# Shaping a nanobody against a DUF4825 protein

The starting design is a 126-residue nanobody that sits against the helices and a strand of its target, a DUF4825 domain-containing protein from Macrococcus. All structures and binding outcomes here are computed, not measured.

Target sequence: MKIGGPPVNKLLIAITILLLSACGQQKVDNVDSLWKHKTEYVGDNSKVINILSEAGAKDIGDYKIKIESDKKPYGLKVNYENVKDMDPEQLEKLAAVTMGLVGNLERMQINADGKDYDYTIDEINKKFNKDVKDLSKDKQKLKSFLEK

Starting design: EVQLVESGGGLVQPGGSLRLSCAASGFTISSNDMSWVRQAPGKGLEWIGRILNTGSTQYNPSLKSLVTISRDNSKNTLYLQMNSLRAEDTATYYCARADYVITSDGEIIVNVLIYWGQGTTVTVSS

Predicted complex (target, then binder):
């Protein structure tokens, strides 16, 4: 029997963490852990899975991924089952962090709530008005990005 | 070899509390996503919740107010605290470690509960 996990509203968790913290800061472990999992290669399953998880993919729901590296530009598909409390801006941020920390990843497709959300590195850089590949070059830029 | 051994089950009165333990060996518990799952007699598996490698917790909404998942990394041990127990909480309780699997089509299924303990039985009865 397959067991699916219920969704956890990340906004609610973030509010709870802020209320428990005297400074209202996000967890430092998340930044440190993301930084440690940065990789040049989308084919690094373990690091890519950890990046997605720590960037908030598991807060949206359970998912499957497919790495698309047969030809450039290299891509990543994320397919959610039973999406709950999804915010499209949350997907954009997930894509930005993932493409920023996976060096050769240039496109993502996220299927959620019966819809496909397609992202290219150019679209993401334009949306956030910065080169997200810099997130893997400067830990303080990563931290500042996650705090937005 | 990955091993998970649950303990702390037994008979408890309605309204009581109980803390279950899951001793892990062969891997580091804090580097993995860990879940608690239960199975009432004659019923299917019911997911209780998990603690992610980040330390963040997620719960089955129907059980959220009754349970707390924690870990002690120095003892490599996972815990399930249960409060205000009711007869319907009678079940075998399992801890499990998630991992990913790769299908023959090259798809990666994340968060599959692959490693399971043998379970510990909780009976809530007068």
């Amino acid at each position: 029997m397959k067991i699916g996990g219920p969704p956890v509203n990340k906004l609610l968790i973030a509010i709870t963490i802020l209320l428990l913290s005297a400074c209202g800061q996000q967890k430092v472990d998340n930044v440190d852990s993301l930084w440690k999992h940065k990789t040049e290669y989308v084919g690094d399953n373990s690091k890519v899975i950890n990046i997605l998880s720590e960037a908030g993919a598991k807060d949206i729901g359970d998912y499957k991924i497919k790495i698309e590296s047969d030809k450039k530009p290299y891509g990543l598909k994320v397919n959610y089952e039973n999406v709950k409390d999804m915010d499209p801006e949350q997907l954009e941020k997930l894509a930005a962090v993932t493409m920023g920390l996976v060096g050769n990843l240039e496109r993502m497709q996220i299927n959620a709530d019966g819809k496909d959300y397609d992202y290219t590195i150019d679209e993401i850089n334009k949306k956030f008005n910065k080169d997200v590949k810099d997130l893997s070059k400067d830990k303080q830029k990563l931290k500042s990005f996650l705090e937005k | 070899e990955v091993q998970l051994v649950e303990s702390g089950g037994g008979l408890v009165q309605p309204g009581g509390s109980l803390r279950l333990s899951c001793a892990a060996s062969g891997f580091t518990i804090s580097s993995n996503d860990m879940s608690w799952v239960r199975q009432a007699p004659g019923k299917g598996l019911e997911w209780i919740g998990r603690i992610l490698n980040t330390g963040s917790t997620q719960y089955n909404p129907s059980l959220k107010s009754l349970v707390t998942i924690s870990r002690d990394n120095s003892k490599n041990t996972l815990y399930l605290q249960m409060n205000s127990l009711r007869a319907e909480d009678t079940a075998t309780y399992y801890c499990a470690r998630a991992d990913y699997v790769i299908t023959s089509d090259g798809e990666i299924i994340v968060n599959v509960l692959i490693y399971w303990g043998q379970g510990t039985t909780v009976t809530v009865s007068s």

Residues are numbered sequentially along each chain, without an antibody scheme. In the binder's CDR3, I108 and V110 form backbone hydrogen bonds with target I65 and Y63, while Y100 rests against target N45 and I49. Binder D33, R50 and E107 form salt bridges with target K58, D62 and K64, respectively.

Every swap is in the binder, and each mutant is compared with the parent, the best design so far.

## 1. V110->W

Problem: Is V110->W predicted to strengthen or weaken binding?

Solution: To weaken it greatly. In the parent, valine lies against target I49 and Y63. With tryptophan, the binder cannot be placed reliably, which suggests too little room for the rings.

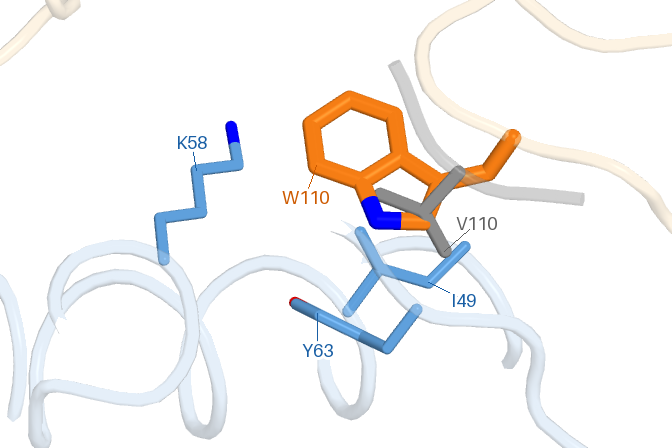
V110->W laid onto the parent's pose near target I49, K58 and Y63, with the old side chain gray, the new one orange and target residues blue. Only one of the repeated predictions is pictured each time, with dashes for its possible hydrogen bonds; the text counts only contacts that most of the models share.

## 2. S31->D, I109->F

Problem: Is the mutant with S31->D and I109->F expected to bind worse?

Solution: No, better, and it becomes the parent. Position 31 in CDR1, previously without a steady partner, gains a salt bridge to target K36. Phenylalanine takes over isoleucine's contact with target K64, and the pose shifts. The charge pair, the broader ring or both may help.

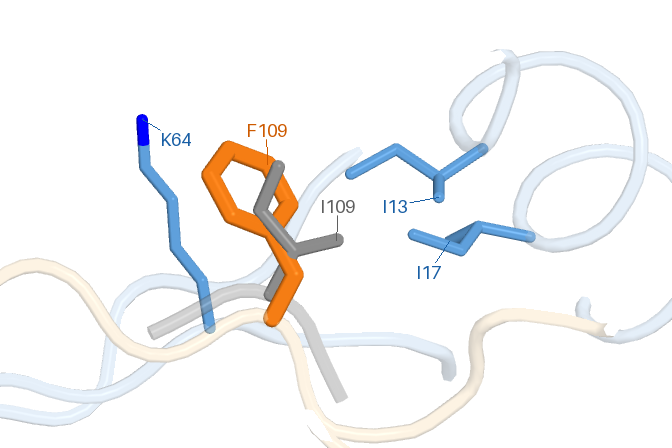
I109->F near target I13, I17 and K64, with the old binder laid onto the new pose.

## 3. D33->E, N111->G, V112->I

Problem: After D33->E, N111->G and V112->I, does predicted binding go down?

Solution: No, it goes up, and all three swaps are kept. The longer glutamate preserves the salt bridge to target K58. Glycine still grazes that lysine but leaves target D62, and position 112 loses a faint contact with target I13. As the binder moves, its W47 meets target I17 and its L52 meets target D59, although its D31 nears the like-charged target E54. No single swap can be credited.

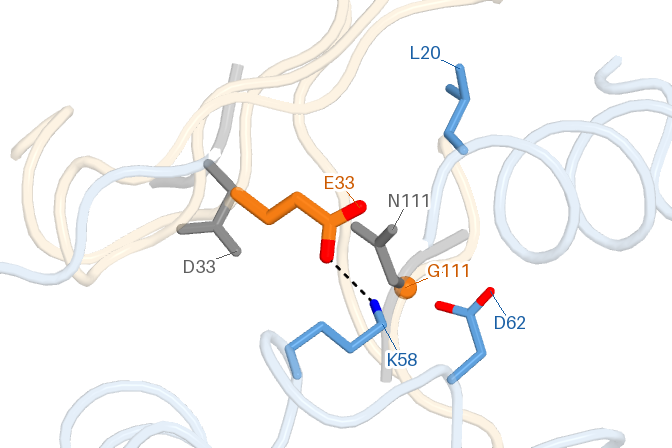
N111->G and D33->E near target L20, K58 and D62.

## 4. I108->W

Problem: Should we predict stronger or weaker binding with I108->W?

Solution: Much weaker. Isoleucine nestles against target I65 while their backbones hydrogen-bond, but the mutant yields no trustworthy pose. Tryptophan's bulk probably prevents this close strand pairing.

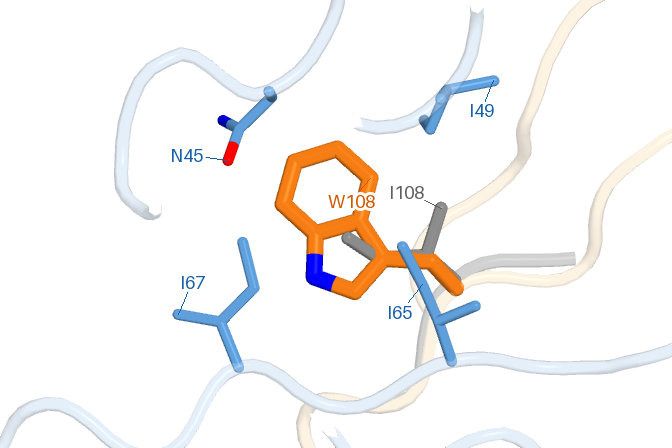
I108->W near target N45, I49, I65 and I67.

## 5. N53->H

Problem: Is the N53->H mutant predicted to bind worse?

Solution: No, better, making it the new parent. Like asparagine, this CDR2 histidine hydrogen-bonds to target N50 and lies against target S53 and E54. The pose shifts, parting binder W47 from target I17 and binder T54 from target E54. The ring may fit the helix more snugly, but the contacts do not explain the gain.

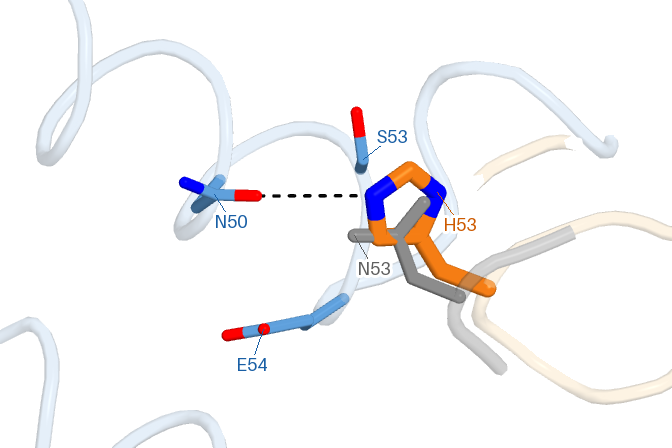
N53->H beside target N50, S53 and E54.

## 6. V101->I

Problem: Does modelled binding fall after V101->I?

Solution: No, it stays about level, and the parent is retained. Valine has no steady partner, and the larger isoleucine only brushes target K10 in a shifted pose, apparently adding little.

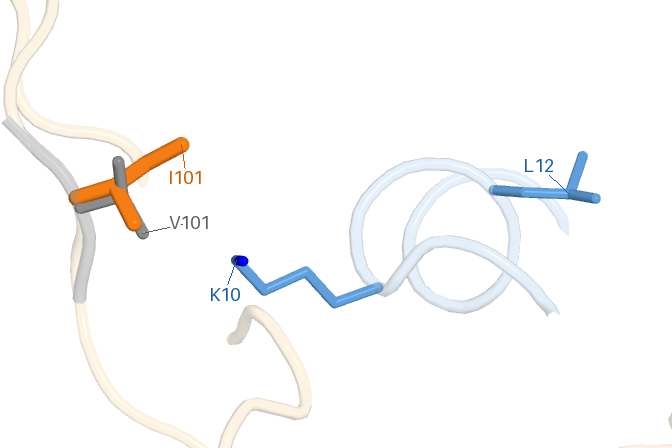
V101->I near target K10 and L12.

## 7. G106->Q, I112->L, I114->M

Problem: Are G106->Q, I112->L and I114->M together predicted to strengthen or weaken binding?

Solution: To weaken it sharply. In CDR3, glutamine keeps glycine's light contact with target I65 and K66, leucine newly reaches target A14, and methionine skims target G4 as well as I3. The pose changes, and binder H53 loses its hydrogen bond to target N50. That loss may matter, but the responsible swap is unclear.

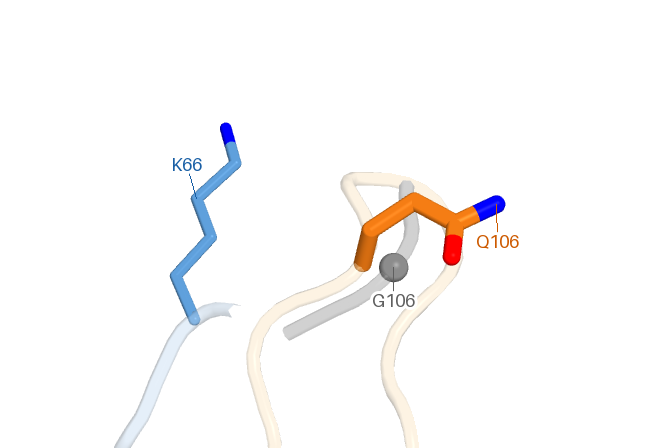
G106->Q beside target K66.

## 8. I102->T

Problem: Is I102->T expected to make binding worse?

Solution: No, it is about equal, so the parent stands. Though the pose shifts, both side chains merely graze target N45, suggesting that this peripheral spot tolerates a smaller, polar residue.

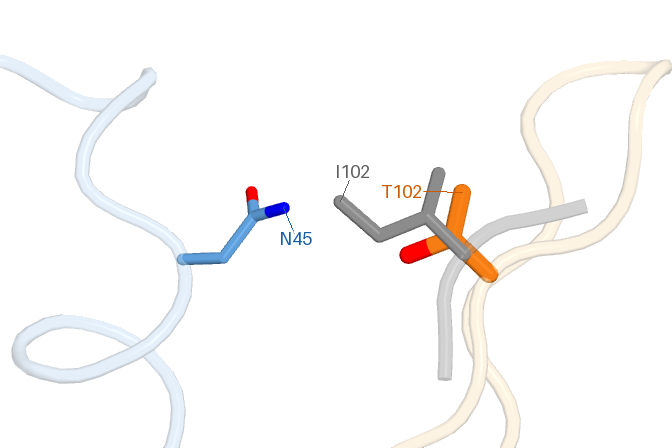
I102->T beside target N45.

## 9. E33->D, Y59->H, I112->V

Problem: With E33->D, Y59->H and I112->V, does predicted binding drop?

Solution: Yes, steeply. Aspartate still pairs with target K58, and binder positions 59 and 112 lack steady contacts before and after. However, the binder shifts: its H53 trades a hydrogen bond with target N50 for one with target E54, and its L52 leaves target D59. The shorter acid might contribute, but it is not tested alone.

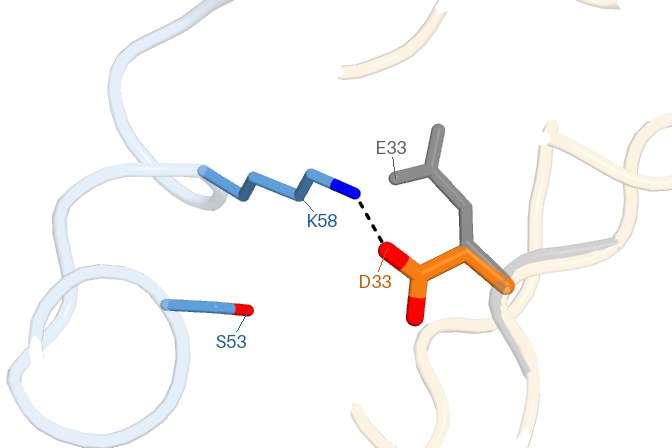
E33->D near target S53 and K58, with the old binder laid onto the new pose.

## 10. H53->N, Q58->H

Problem: Do H53->N and Q58->H strengthen or weaken computed binding?

Solution: They weaken it. In a shifted pose, asparagine hydrogen-bonds to target S53 and E54 instead of N50. Binder position 58 stays loosely against target K58 and D59, while binder T54 loses its hold on target D59. Either swap could be unsettling CDR2.

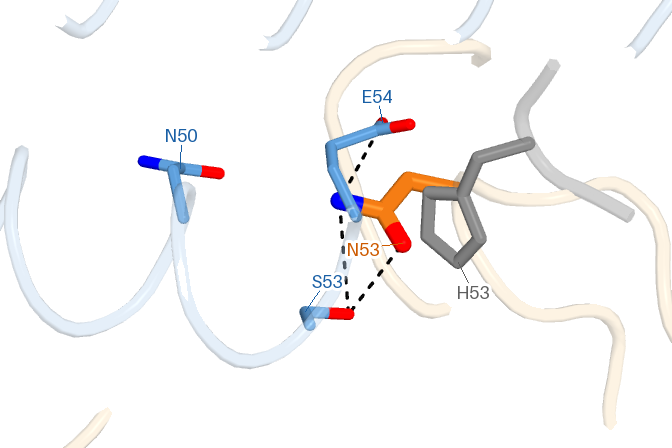
H53->N beside target N50, S53 and E54.

## 11. D31->N, Q58->H

Problem: Is a mutant carrying D31->N and Q58->H predicted to bind worse?

Solution: Yes, far worse. Neutral asparagine avoids the like charge of target E54 but gives up the salt bridge to target K36. Histidine gains a hydrogen bond to target D59, while binder H53 loses its bond to target N50. Losing the charge pair may hurt, though histidine could also account for the drop.

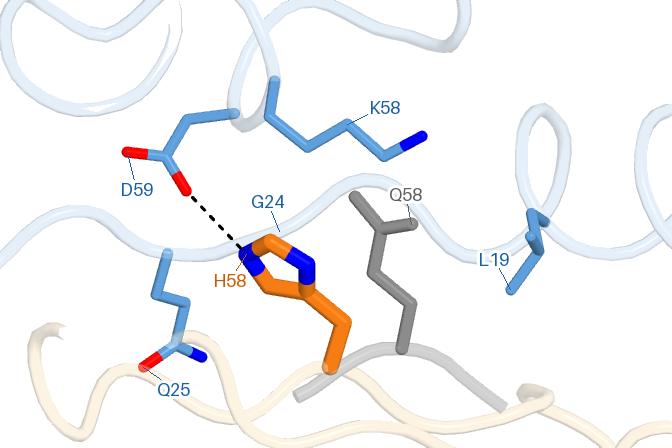
Q58->H near target L19, G24, Q25, K58 and D59.

## 12. R50->L

Problem: Does predicted binding decline after R50->L?

Solution: Yes, severely. The CDR2 arginine forms a salt bridge with target D62 despite the nearby positive charge of target K58. Leucine, shorter and uncharged, leaves the pose uncertain, so arginine's reach and charge likely help anchor the binder.

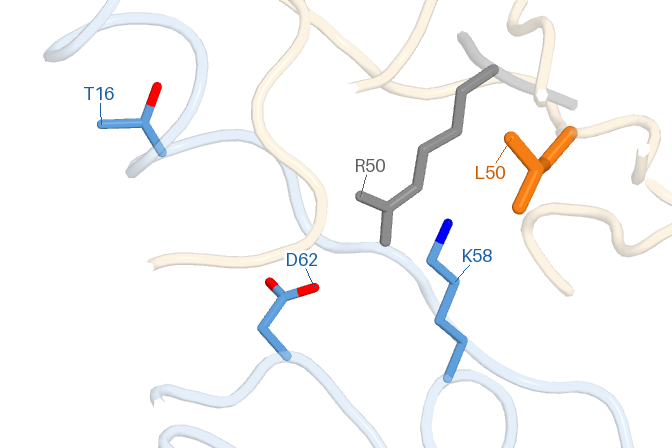
R50->L near target T16, K58 and D62.

## 13. V110->L, G111->W

Problem: Is binding predicted to strengthen or weaken with V110->L and G111->W?

Solution: To weaken greatly. Leucine keeps valine's contacts with target I49 and Y63. Where glycine only brushes target K58, tryptophan presses against target K58, D62 and Y63. The binder shifts and its R50 loses the salt bridge to target D62, suggesting that added bulk displaces a more useful interaction.

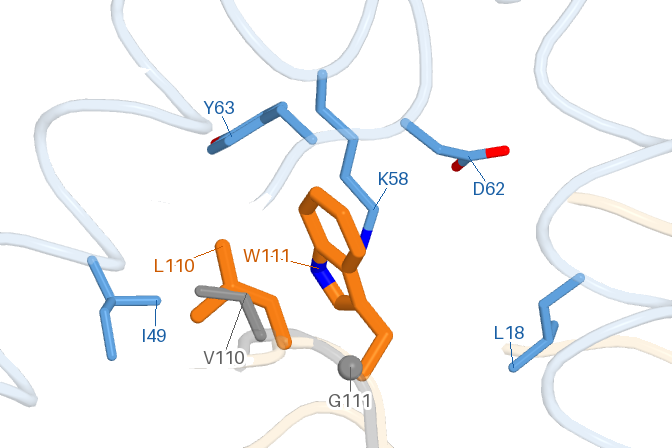
G111->W and V110->L near target L18, I49, K58, D62 and Y63.

## 14. G106->I

Problem: Should we expect G106->I to bind worse?

Solution: Yes, the prediction is worse. Glycine lightly touches target I65 and K66, whereas isoleucine grazes only the lysine, and binder D105 loses its backbone hydrogen bond to it. The loop may need a bend that glycine makes more easily than a branched residue.

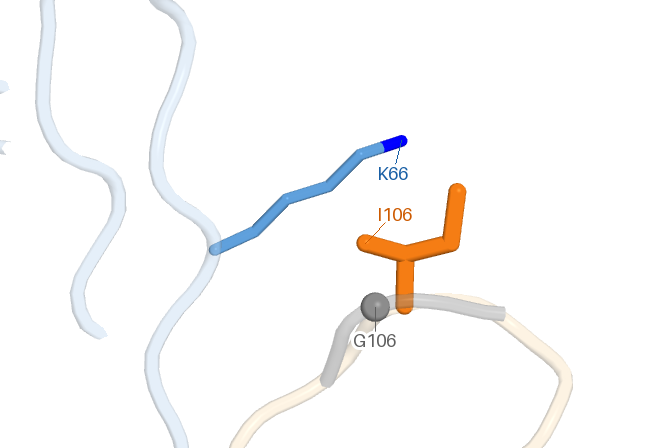
G106->I beside target K66.

## 15. Q58->H

Problem: After Q58->H alone, does modelled binding go down?

Solution: Yes, a long way. Both residues make only glancing contact with target K58 and D59, but the pose shifts, and target D59 loses its packing with binder L52 and its hydrogen bond with binder T54. The harm thus seems indirect. Mutant 10 includes this swap yet suffers less, so effects apparently do not simply add.

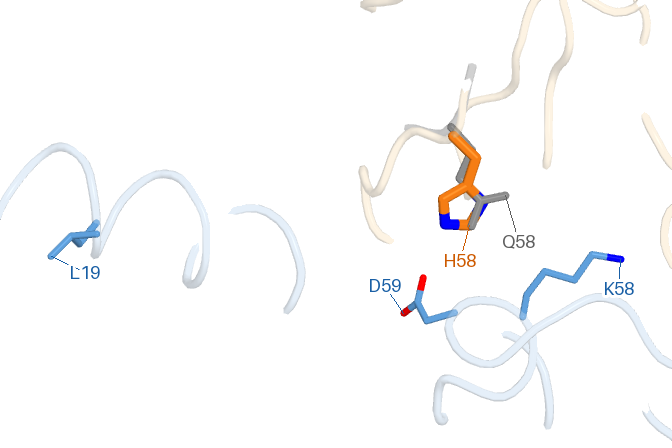
Q58->H near target L19, K58 and D59.

## 16. E33->F, S56->W, D105->Q

Problem: Are E33->F, S56->W and D105->Q predicted to strengthen or weaken binding?

Solution: To weaken it drastically, with no dependable pose emerging. In the parent, these positions supply a salt bridge to target K58, a hydrogen bond to target D59 and a backbone hydrogen bond to target K66, respectively. Large aromatics plausibly suit this polar surface poorly, though the swaps cannot be separated.

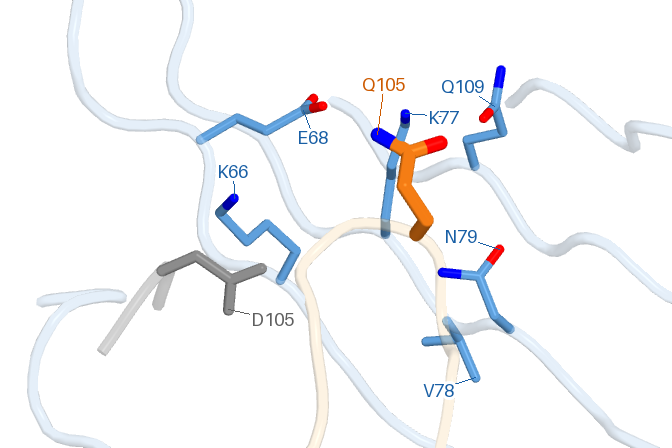
D105->Q laid onto the parent's pose, near target residues including K66, E68 and K77.

## The final design and what the target favors

The best design is mutant 5, predicted to bind far better than the start, with a confidently modelled interface. It carries S31->D, D33->E, N53->H, I109->F, N111->G and V112->I.

Final sequence: EVQLVESGGGLVQPGGSLRLSCAASGFTISDNEMSWVRQAPGKGLEWIGRILHTGSTQYNPSLKSLVTISRDNSKNTLYLQMNSLRAEDTATYYCARADYVITSDGEIFVGILIYWGQGTTVTVSS

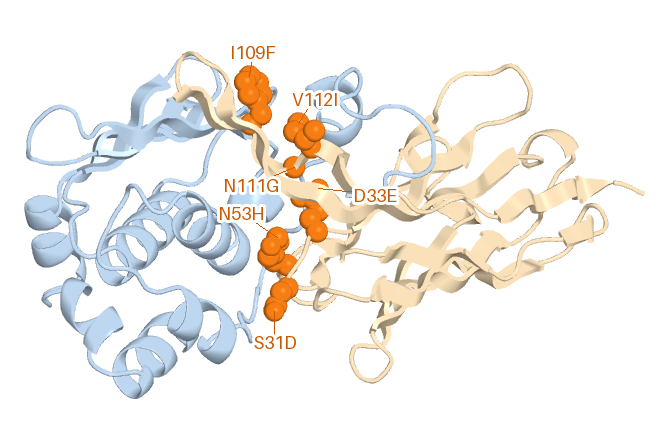
The whole final complex, with the target pale blue, the binder pale orange and side chains that differ from the start as orange spheres.

The predictions favor a CDR3 lying close along the target strand from Y63 to I67, with medium-sized hydrophobic side chains at binder I108 and V110 and glycine at 106. Binder Y100 covers the neighboring helix, and F109 and G111 belong to improved combinations, though neither is tested alone.

Around this core, they favor complementary charges: binder D31, E33 and E107 facing target K36, K58 and K64, and binder R50 facing target D62. In CDR2, they favor histidine at 53 beside target N50, glutamine over histidine at 58, and keeping the small hydroxyl-bearing T54 and S56 beside target D59.

For good predicted binding, avoid tryptophan at binder 108 or 110, extra bulk at the CDR3 glycines 106 and 111, and swaps that trade an established salt bridge for more hydrophobic surface.